# Design review: a minibinder for Nudix hydrolase DR_1025

The target was Nudix hydrolase DR_1025 from Deinococcus radiodurans.

Target sequence: MEHDERTHVPVELRAAGVVLLNERGDILLVQEKGIPGHPEKAGLWHIPSGAVEDGENPQDAAVREACEETGLRVRPVKFLGAYLGRFPDGVLILRHVWLAEPEPGQTLAPAFTDEIAEASFVSREDFAQLYAAGQIRMYQTKLFYADALREKGFPALPV

Starting binder sequence: SFEIIWLEKPEQVVNFAKEFPSDKDIRRLIEILEVYLKTESTDEKDIETKKAVRAAVKEIRKLLQ

Structure prediction before any mutation:
């Protein structure tokens, strides 16, 4: 990864995403496309998210990425948290997550790009099954979804 | 292994910084955290998280002295 020329520090990634719940408490997830020759990487689900651009507020990035990946305009409701991740090679990523709601009267229109195979609202029960099967890309997604359900007053995830 | 360090927990952030092998790497961490601190927010949890990160950065800077 190249250094950030403005700070002379390797800035690997800053990312932002949304936990987007519909009126039933289903979570919006996107599914990754696979990489040829690497079947273990195909089909994982994660929240809509992407890189925070230089000078961009992370909340705005989360809203922008949700629209780009799923076609939905979303309204941020509450900050769920931020964390650092460190890959084994020392690369750092800073991630921000917001609880959001879809604006009314919209239809899911995923952008089937090189990176996105599908987008879907996934029920609490289906999420639990995906998670138990190792199909949710990141452990933190379960923690944030649980927090979002509690914040919105929906039933908790089945264990 | 991939490490997760929650920004709302300033002791975790400070302990993470102590694992860095050089002052250059510690300064890199500080700069990343300060990018987060520069963003404005009206959300109460985000504001509290920023308070925790400011406290952590203050402690982390002491590692460079």
């Amino acid at each position: 990864m190249e250094h950030d020329e403005r700070t002379h520090v390797p800035v690997e990634l800053r990312a932002a995403g949304v936990v987007l719940l519909n009126e039933r408490g289903d979570i919006l997830l996107v599914q990754e496309k696979g990489i040829p020759g690497h079947p273990e990487k195909a089909g994982l689900w994660h929240i809509p998210s992407g890189a925070v651009e230089d000078g961009e507020n992370p909340q705005d990035a989360a809203v922008r990425e949700a629209c780009e990946e799923t076609g939905l305009r979303v309204r941020p409701v509450k900050f769920l948290g931020a964390y650092l991740g460190r890959f084994p090679d020392g690369v750092l990523i800073l991630r921000h997550v917001w609880l959001a709601e879809p604006e009314p009267g919209q239809t899911l229109a995923p952008a089937f790009t090189d990176e996105i195979a599908e987008a879907s609202f996934v029920s609490r029960e289906d999420f639990a099954q995906l998670y138990a099967a190792g199909q949710i890309r990141m452990y933190q997604t379960k923690l944030f979804y649980a927090d979002a359900l509690r914040e919105k007053g929906f039933p908790a995830l089945p264990v | 292994s991939f490490e997760i360090i929650w920004l709302e927990k300033p002791e975790q952030v400070v302990n993470f910084a102590k694992e860095f092998p050089s002052d250059k790497d510690i300064r890199r961490l500080i700069e990343i955290l300060e990018v987060y601190l520069k963003t404005e927010s009206t959300d109460e949890k985000d504001i509290e998280t920023k308070k925790a990160v400011r406290a952590a950065v203050k402690e982390i800077r002491k590692l460079l002295q």

All structures and outcomes here were computed, and none was confirmed by experiment.

## Step 1: E3I/D43Q

In the starting design, the initial lead, binder Glu3 shared a backbone hydrogen bond with target Arg86. Binder Asp43 hydrogen-bonded to the backbone of target Phe79 and rested against Phe79 and Trp98. The binder carrying E3I/D43Q was predicted to underperform the current lead by a wide margin. It could not be placed reliably on the target, so the contacts offered no explanation.

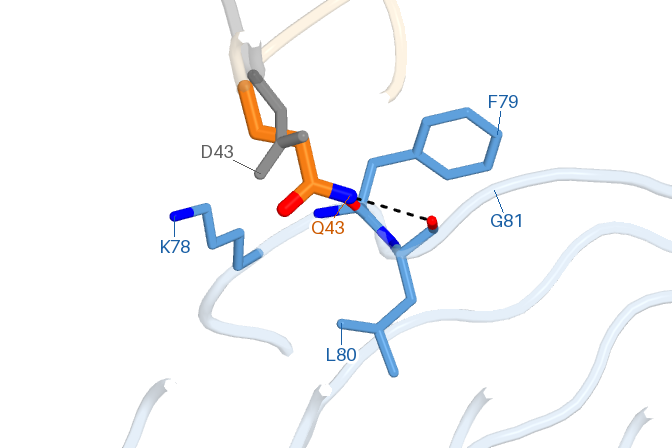
D43Q near target Lys78, Phe79 and Leu80, with the earlier binder superposed on the new pose, the old side chain gray, the new one orange and target residues blue. Only one of the repeated predictions is pictured each time, with dashes for its possible hydrogen bonds; only those that persist from model to model count as bonds in the text.

## Step 2: E3W/S41L/K45W

Binder Glu3 paired with the backbone of target Arg86, Ser41 grazed target Trp98, and Lys45 lay against target Phe79 while hydrogen-bonding to the Leu80 backbone. With E3W/S41L/K45W, predicted affinity fell sharply. No dependable pose emerged. Added bulk or the removal of lysine's amine may have been responsible.

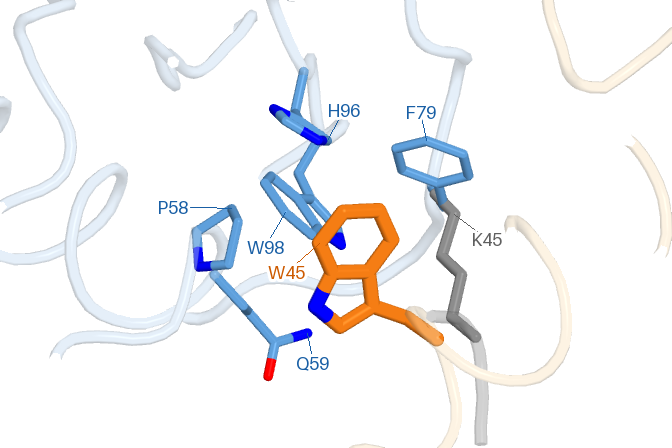
K45W near target Phe79, His96 and Trp98, with the earlier binder superposed.

## Step 3: E3H/D25M/I32L

Binder Glu3 had its backbone bond to target Arg86, Asp25 made no lasting contact, and Ile32, in the second helix, touched target Leu92 and Leu94. When introduced, E3H/D25M/I32L improved predicted binding, and this variant became the current lead.

Leu32 lay against target Arg14 and Leu94, His3 only brushed target Leu84 and Gly85, and Met25 found no steady partner. Binder Ile5 gained contact with target Leu84, although the backbone bonds to target Arg86 and Asn57 were lost. Leucine may have fitted this surface better, but its contribution was not isolated.

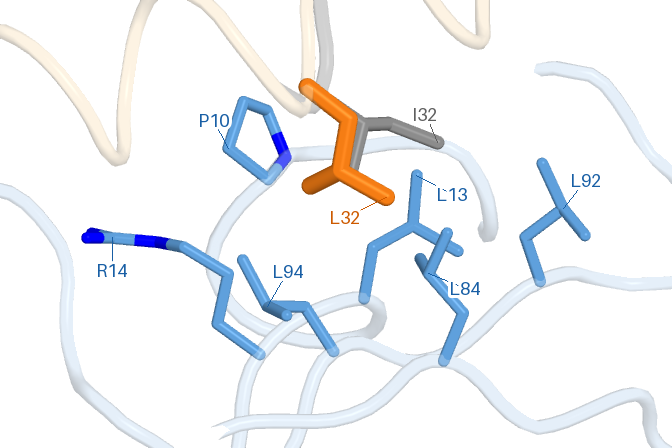
I32L among target Arg14, Leu92 and Leu94.

## Step 4: I4M/D43W

Binder Ile4 sat against target Tyr83, Tyr139 and Gln140, while Asp43 touched target Lys78 and Phe79 and bonded to the latter's backbone. In the prediction, I4M/D43W left binding about as tight as before, and the lead was kept.

Met4 retained target Tyr83 and Gln140 and reached Leu84, Gly85 and Met138. Trp43 covered target Pro76 through Phe79, plus Trp98, and hydrogen-bonded to Gln59. Losing the bond to Phe79 may have offset the broader contact.

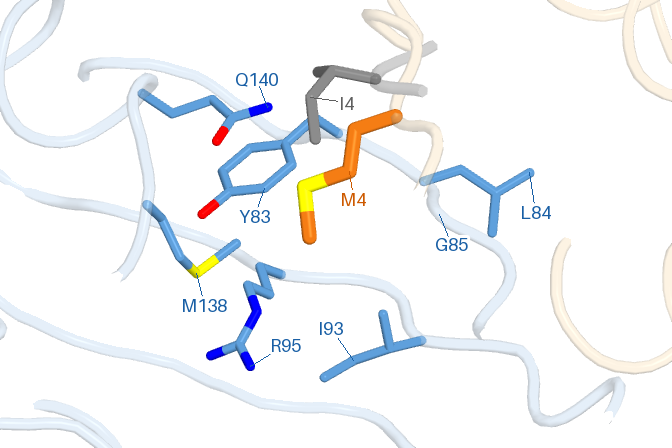
I4M beside target Tyr83, Met138 and Gln140.

## Step 5: I5Y/D43L

Binder Ile5 touched target Leu84 and paired with its backbone, and Asp43 bonded to the backbone of target Phe79. The I5Y/D43L variant was predicted to bind far less well than the current lead. Its placement was uncertain. Leucine's side chain cannot form hydrogen bonds, and tyrosine may have crowded the backbone pairing.

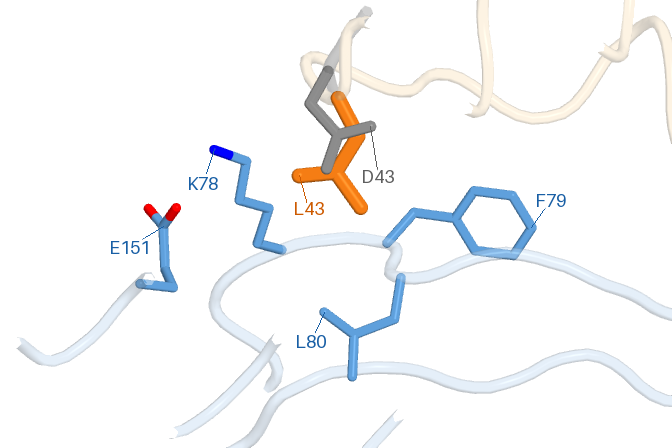
D43L near target Lys78, Phe79 and Leu80, with the earlier binder superposed.

## Step 6: I4Q/L7R/L29W

Binder Ile4 occupied the patch around target Tyr83. Leu7 paired with the backbone of target Ala82 and touched Leu84 and Leu94, and binder Leu29 also met Leu84. Modified by I4Q/L7R/L29W, the binder dropped steeply in computed affinity. No trustworthy complex resulted. Placing arginine's charge against the target's leucines was one plausible cause.

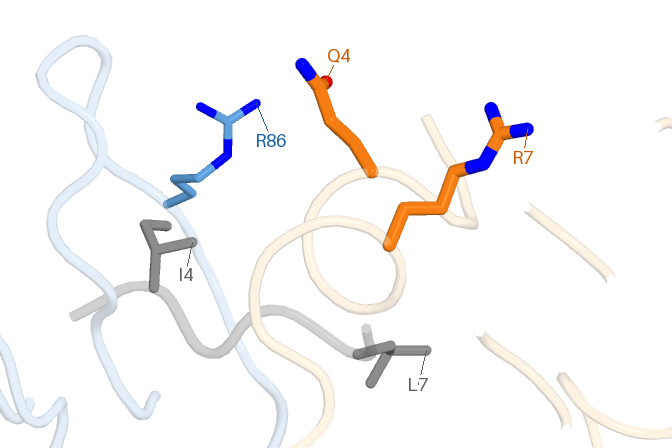
I4Q and L7R with target Arg86, the earlier binder superposed.

## Step 7: I4F/F16D

Binder Ile4 contacted target Tyr83, Tyr139 and Gln140, and Phe16, in the first helix, covered target Leu84, Arg86 and Leu92. Introducing I4F/F16D severely impaired modelled binding.

Phe4 still reached target Tyr83 and Gln140. Asp16 formed a salt bridge with target Arg86 but left the leucines, and binder Ile5 and Leu7 lost their packing against target Leu84. The new charge pair probably could not repay the lost hydrophobic contact, though Phe4 may have contributed.

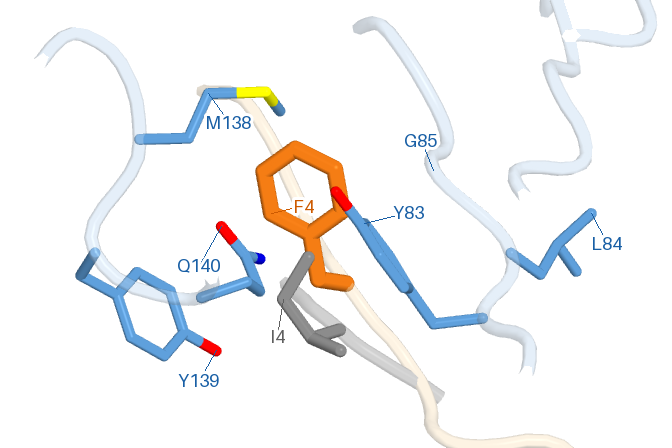
I4F beside target Tyr83, Gly85, Met138 and Gln140.

## Step 8: H3A/E19Q

Binder His3 skimmed target Leu84 and Gly85, and Glu19 formed a salt bridge with target Arg86. H3A/E19Q was predicted to leave the binder holding the target less tightly. Ala3 made only faint contacts, and Gln19 scarcely reached Arg86. Since position 3 touched little either way, the missing salt bridge was the likelier cause.

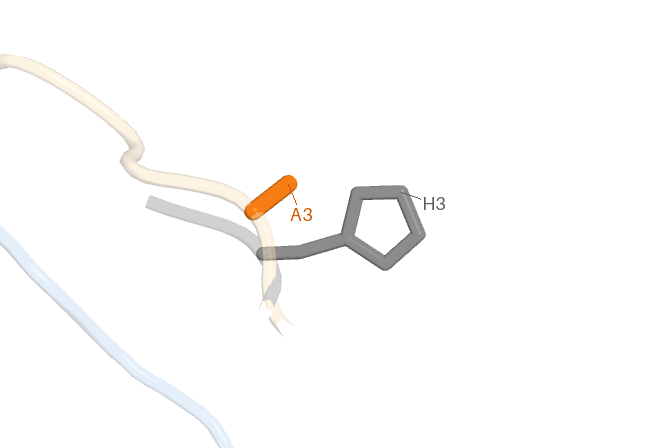
H3A, with no target residue near enough to be drawn.

## Step 9: I4H/D43W/D46K

Binder Ile4 lay on the target's Tyr83 patch, while Asp43 and Asp46 both met target Phe79. The binder bearing I4H/D43W/D46K fell far short of the current lead in predicted binding. Its pose was unresolved. Trp43 had been tolerated alongside Met4, which cast suspicion on the more polar His4 or the charge reversal at position 46.

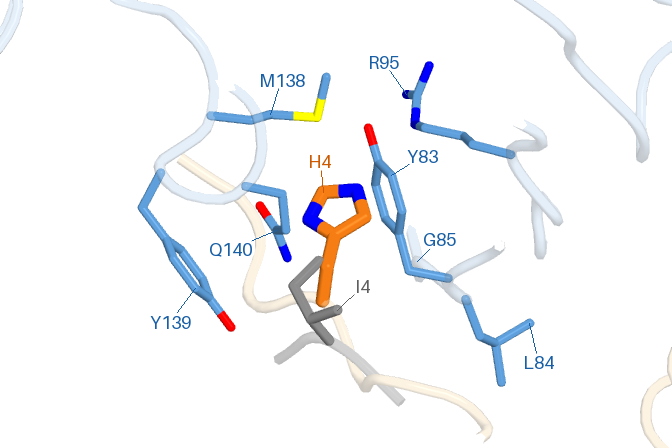
I4H beside target Tyr83, Tyr139 and Gln140.

## Step 10: I4E/E40D

Binder Ile4 touched target Tyr83, Tyr139 and Gln140, whereas Glu40 only grazed target Asn57. Under I4E/E40D, expected affinity fell heavily. There was no reliable structure to inspect, but a carboxylate would probably be costly to bury against the two tyrosines.

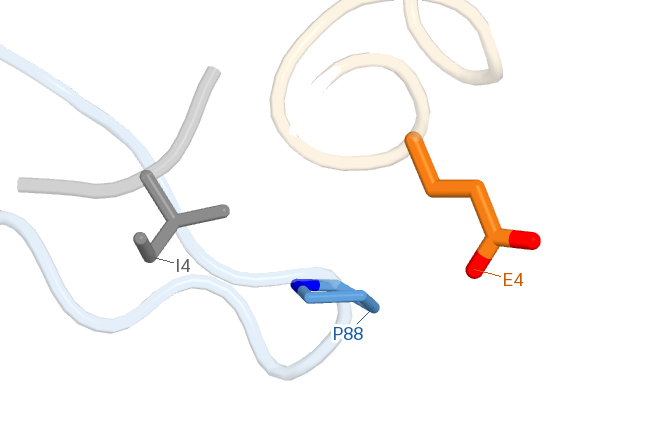
I4E with target Pro88, the earlier binder superposed.

## Step 11: I5F/T42L

Binder Ile5 paired with target Leu84, and Thr42 touched and hydrogen-bonded to target Trp98. Once introduced, I5F/T42L greatly weakened predicted binding. The binder took no well-defined position. Together with step 5, this suggested that aromatic rings suited position 5 poorly, although both steps also altered the loop before the third helix.

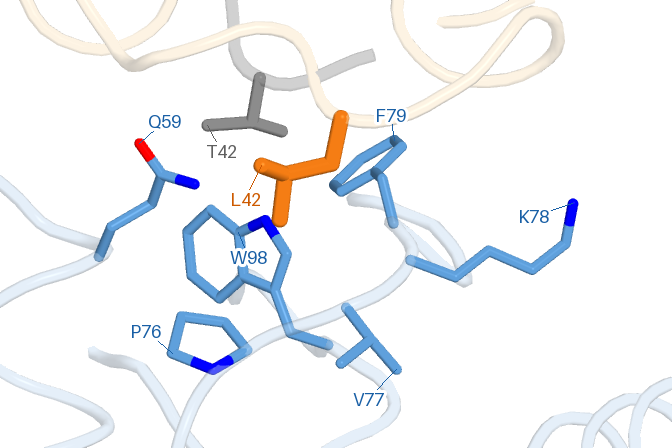
T42L near target Gln59, Phe79 and Trp98.

## Step 12: L32W/E40Q

Binder Leu32 rested on target Arg14 and Leu94, and Glu40 lightly touched target Asn57. As modelled, L32W/E40Q left the binder far less tightly bound.

Gln40 behaved much like glutamate. Trp32 kept target Leu94 and spread along Val11 through Arg14, adding hydrogen bonds. Meanwhile binder Phe20, Leu29 and Tyr36 lost contact with target Leu92, Leu84 and Leu94, respectively. The large indole probably shifted the binder away from that leucine cluster.

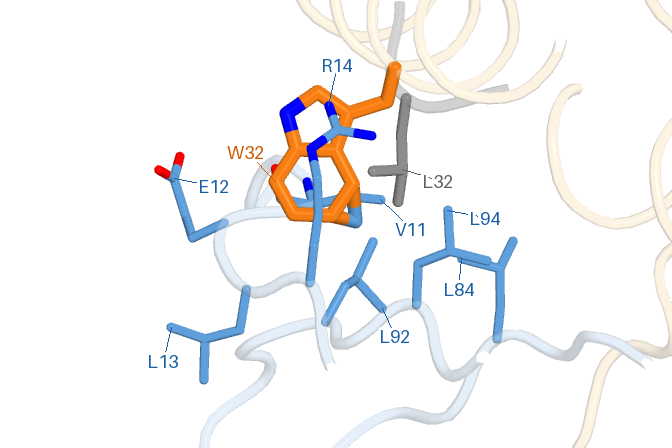
L32W among target Val11, Leu13, Arg14 and Leu94.

## Step 13: T42Y/D46Y

Binder Thr42 hydrogen-bonded to target Trp98, and Asp46, in the third helix, lay against target Phe79. The binder carrying T42Y/D46Y was predicted to outperform the current lead and replaced it.

Tyr42 had no persistent contact, but Tyr46 engaged both target Phe79 and Trp98. Binder Glu40 regained its backbone bond to target Asn57, while Trp6 lost target Leu143. A ring at position 46 plausibly suited this aromatic patch better than a carboxylate, though neither substitution was tested alone.

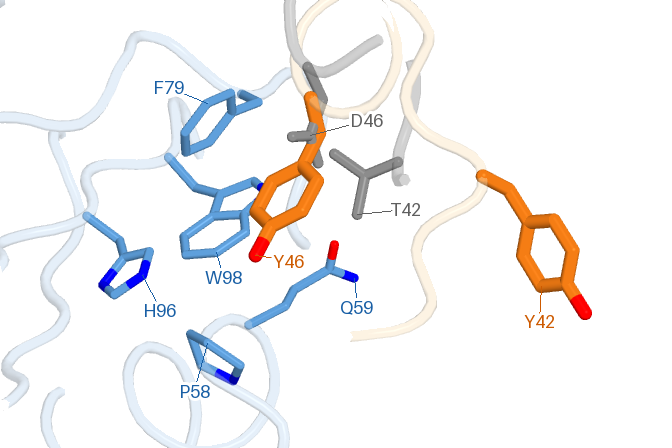
D46Y and T42Y near target Pro58, Phe79 and Trp98.

## Step 14: W6K/L7I

Binder Trp6 lay against target Tyr83 and Phe144, and Leu7 against target Ala82, Leu84 and Leu94. With W6K/L7I, computed affinity held roughly steady, and the lead was unchanged.

Lys6 kept target Tyr83 and gave up Phe144, gaining a salt bridge to Asp147 and a hydrogen bond to the Leu80 backbone, a bond that binder Lys45 lost. Ile7 preserved the pairing with target Ala82 but missed Leu94. The polar gains may have balanced these losses.

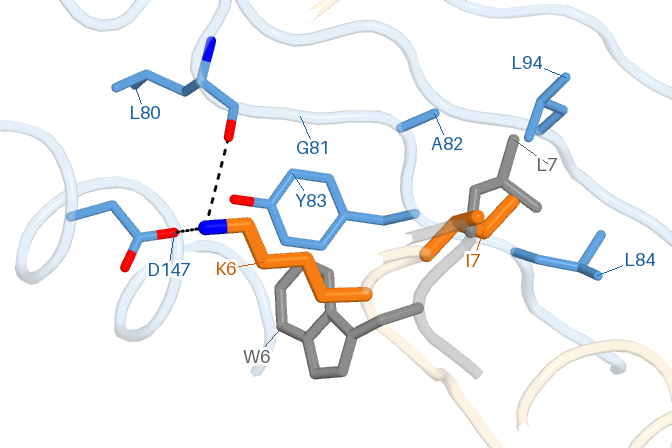
W6K and L7I beside target Leu80, Ala82, Tyr83 and Asp147.

## Step 15: Y36I/D43W

Binder Tyr36 contacted target Leu94 and His96, and Asp43 bonded to the backbone of target Phe79. Introducing Y36I/D43W strongly impaired predicted binding. No credible arrangement was found. Isoleucine may have lacked tyrosine's reach, or Trp43 may have been harder to accommodate with binder Tyr42 and Tyr46 now nearby.

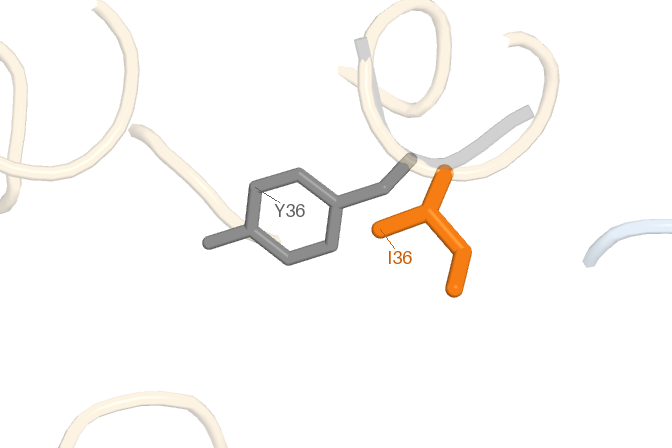
Y36I with the earlier binder superposed and no target residue within drawing range.

## Step 16: R28I/D43W

Binder Arg28 only brushed target Leu92, while Asp43 held target Phe79. R28I/D43W was expected to leave the binder much more weakly bound. Its position on the target was ambiguous. Crowding of Trp43 by the added tyrosines would fit both this result and its tolerance in step 4, but losing arginine could also have mattered.

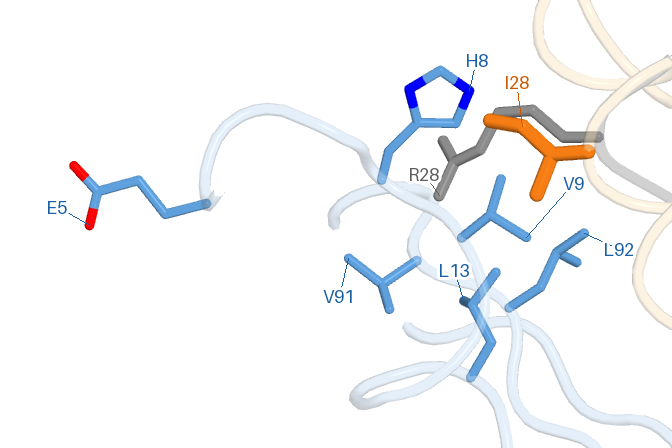
R28I near target His8, Val9 and Leu92.

## Step 17: R28H/T39S

Binder Arg28 made marginal contact with target Leu92, and Thr39 leaned on target Pro58. The R28H/T39S variant trailed the current lead badly in predicted binding. No convincing pose formed, and the modest original contacts did not explain so large a loss.

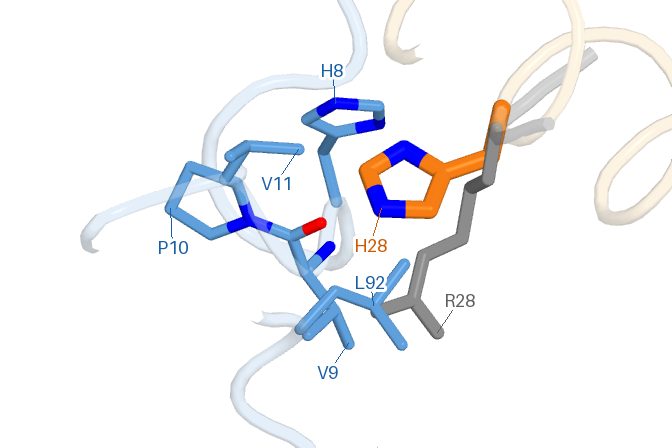
R28H near target Pro10, Val11 and Leu92, with the earlier binder superposed.

## Step 18: L7I/E31K

Binder Leu7 paired with target Ala82 and touched Leu84 and Leu94, whereas Glu31 had no regular partner. With L7I/E31K, predicted affinity rose, and the variant became the current lead.

Ile7 kept all of leucine's contacts, Lys31 just reached target Glu2, and binder Met25 settled against target Leu92. The charge reversal may have favored the approach to Glu2, or isoleucine may have favored the extended backbone. The contacts did not distinguish these possibilities.

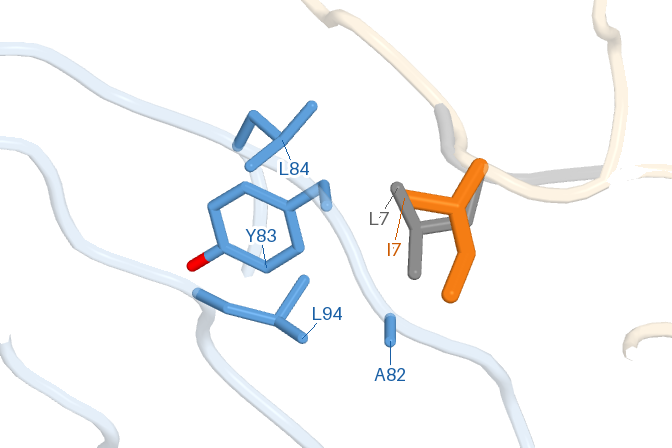
L7I among target Ala82, Tyr83, Leu84 and Leu94.

## The best design and what the target wants

The step 18 variant ranked highest, with far better predicted binding than the start. It carried E3H/L7I/D25M/E31K/I32L/T42Y/D46Y.

Final binder sequence: SFHIIWIEKPEQVVNFAKEFPSDKMIRRLIKLLEVYLKTESYDEKYIETKKAVRAAVKEIRKLLQ

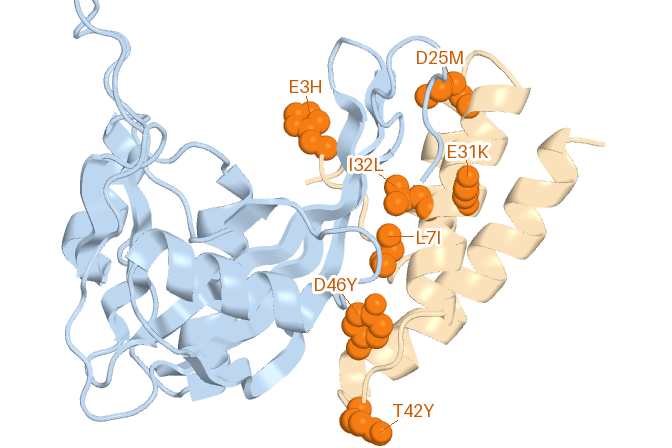
The final complex, with the target pale blue, the binder pale orange and side chains that differ from the start as orange spheres.

The predictions favored an extended N-terminal segment, with aliphatic binder residues 5 and 7 pairing with the backbones of target Leu84 and Ala82. Binder position 4 suited isoleucine or methionine against target Tyr83 and Gln140, while position 6 accepted tryptophan or, alongside Ile7, lysine.

They also favored hydrophobic cover for target Leu84, Leu92 and Leu94, supplied by binder Phe16, Phe20, Met25, Leu29, Leu32 and Tyr36. Near target Phe79, Leu80 and Trp98, the preferred binder combined an aromatic Tyr46 with Asp43 and Lys45, both bonded to the target backbone. Binder Glu19, Arg28 and Thr39 appeared worth keeping.

The predictions disfavored variants with polar or charged residues at binder position 4, charges at 7 or 16, aromatic rings at 5, or tryptophan at 32 or 45. Extra contacts did not rescue variants that loosened the hold on the target's leucines. Because every step combined substitutions, these preferences for individual positions remain inferences.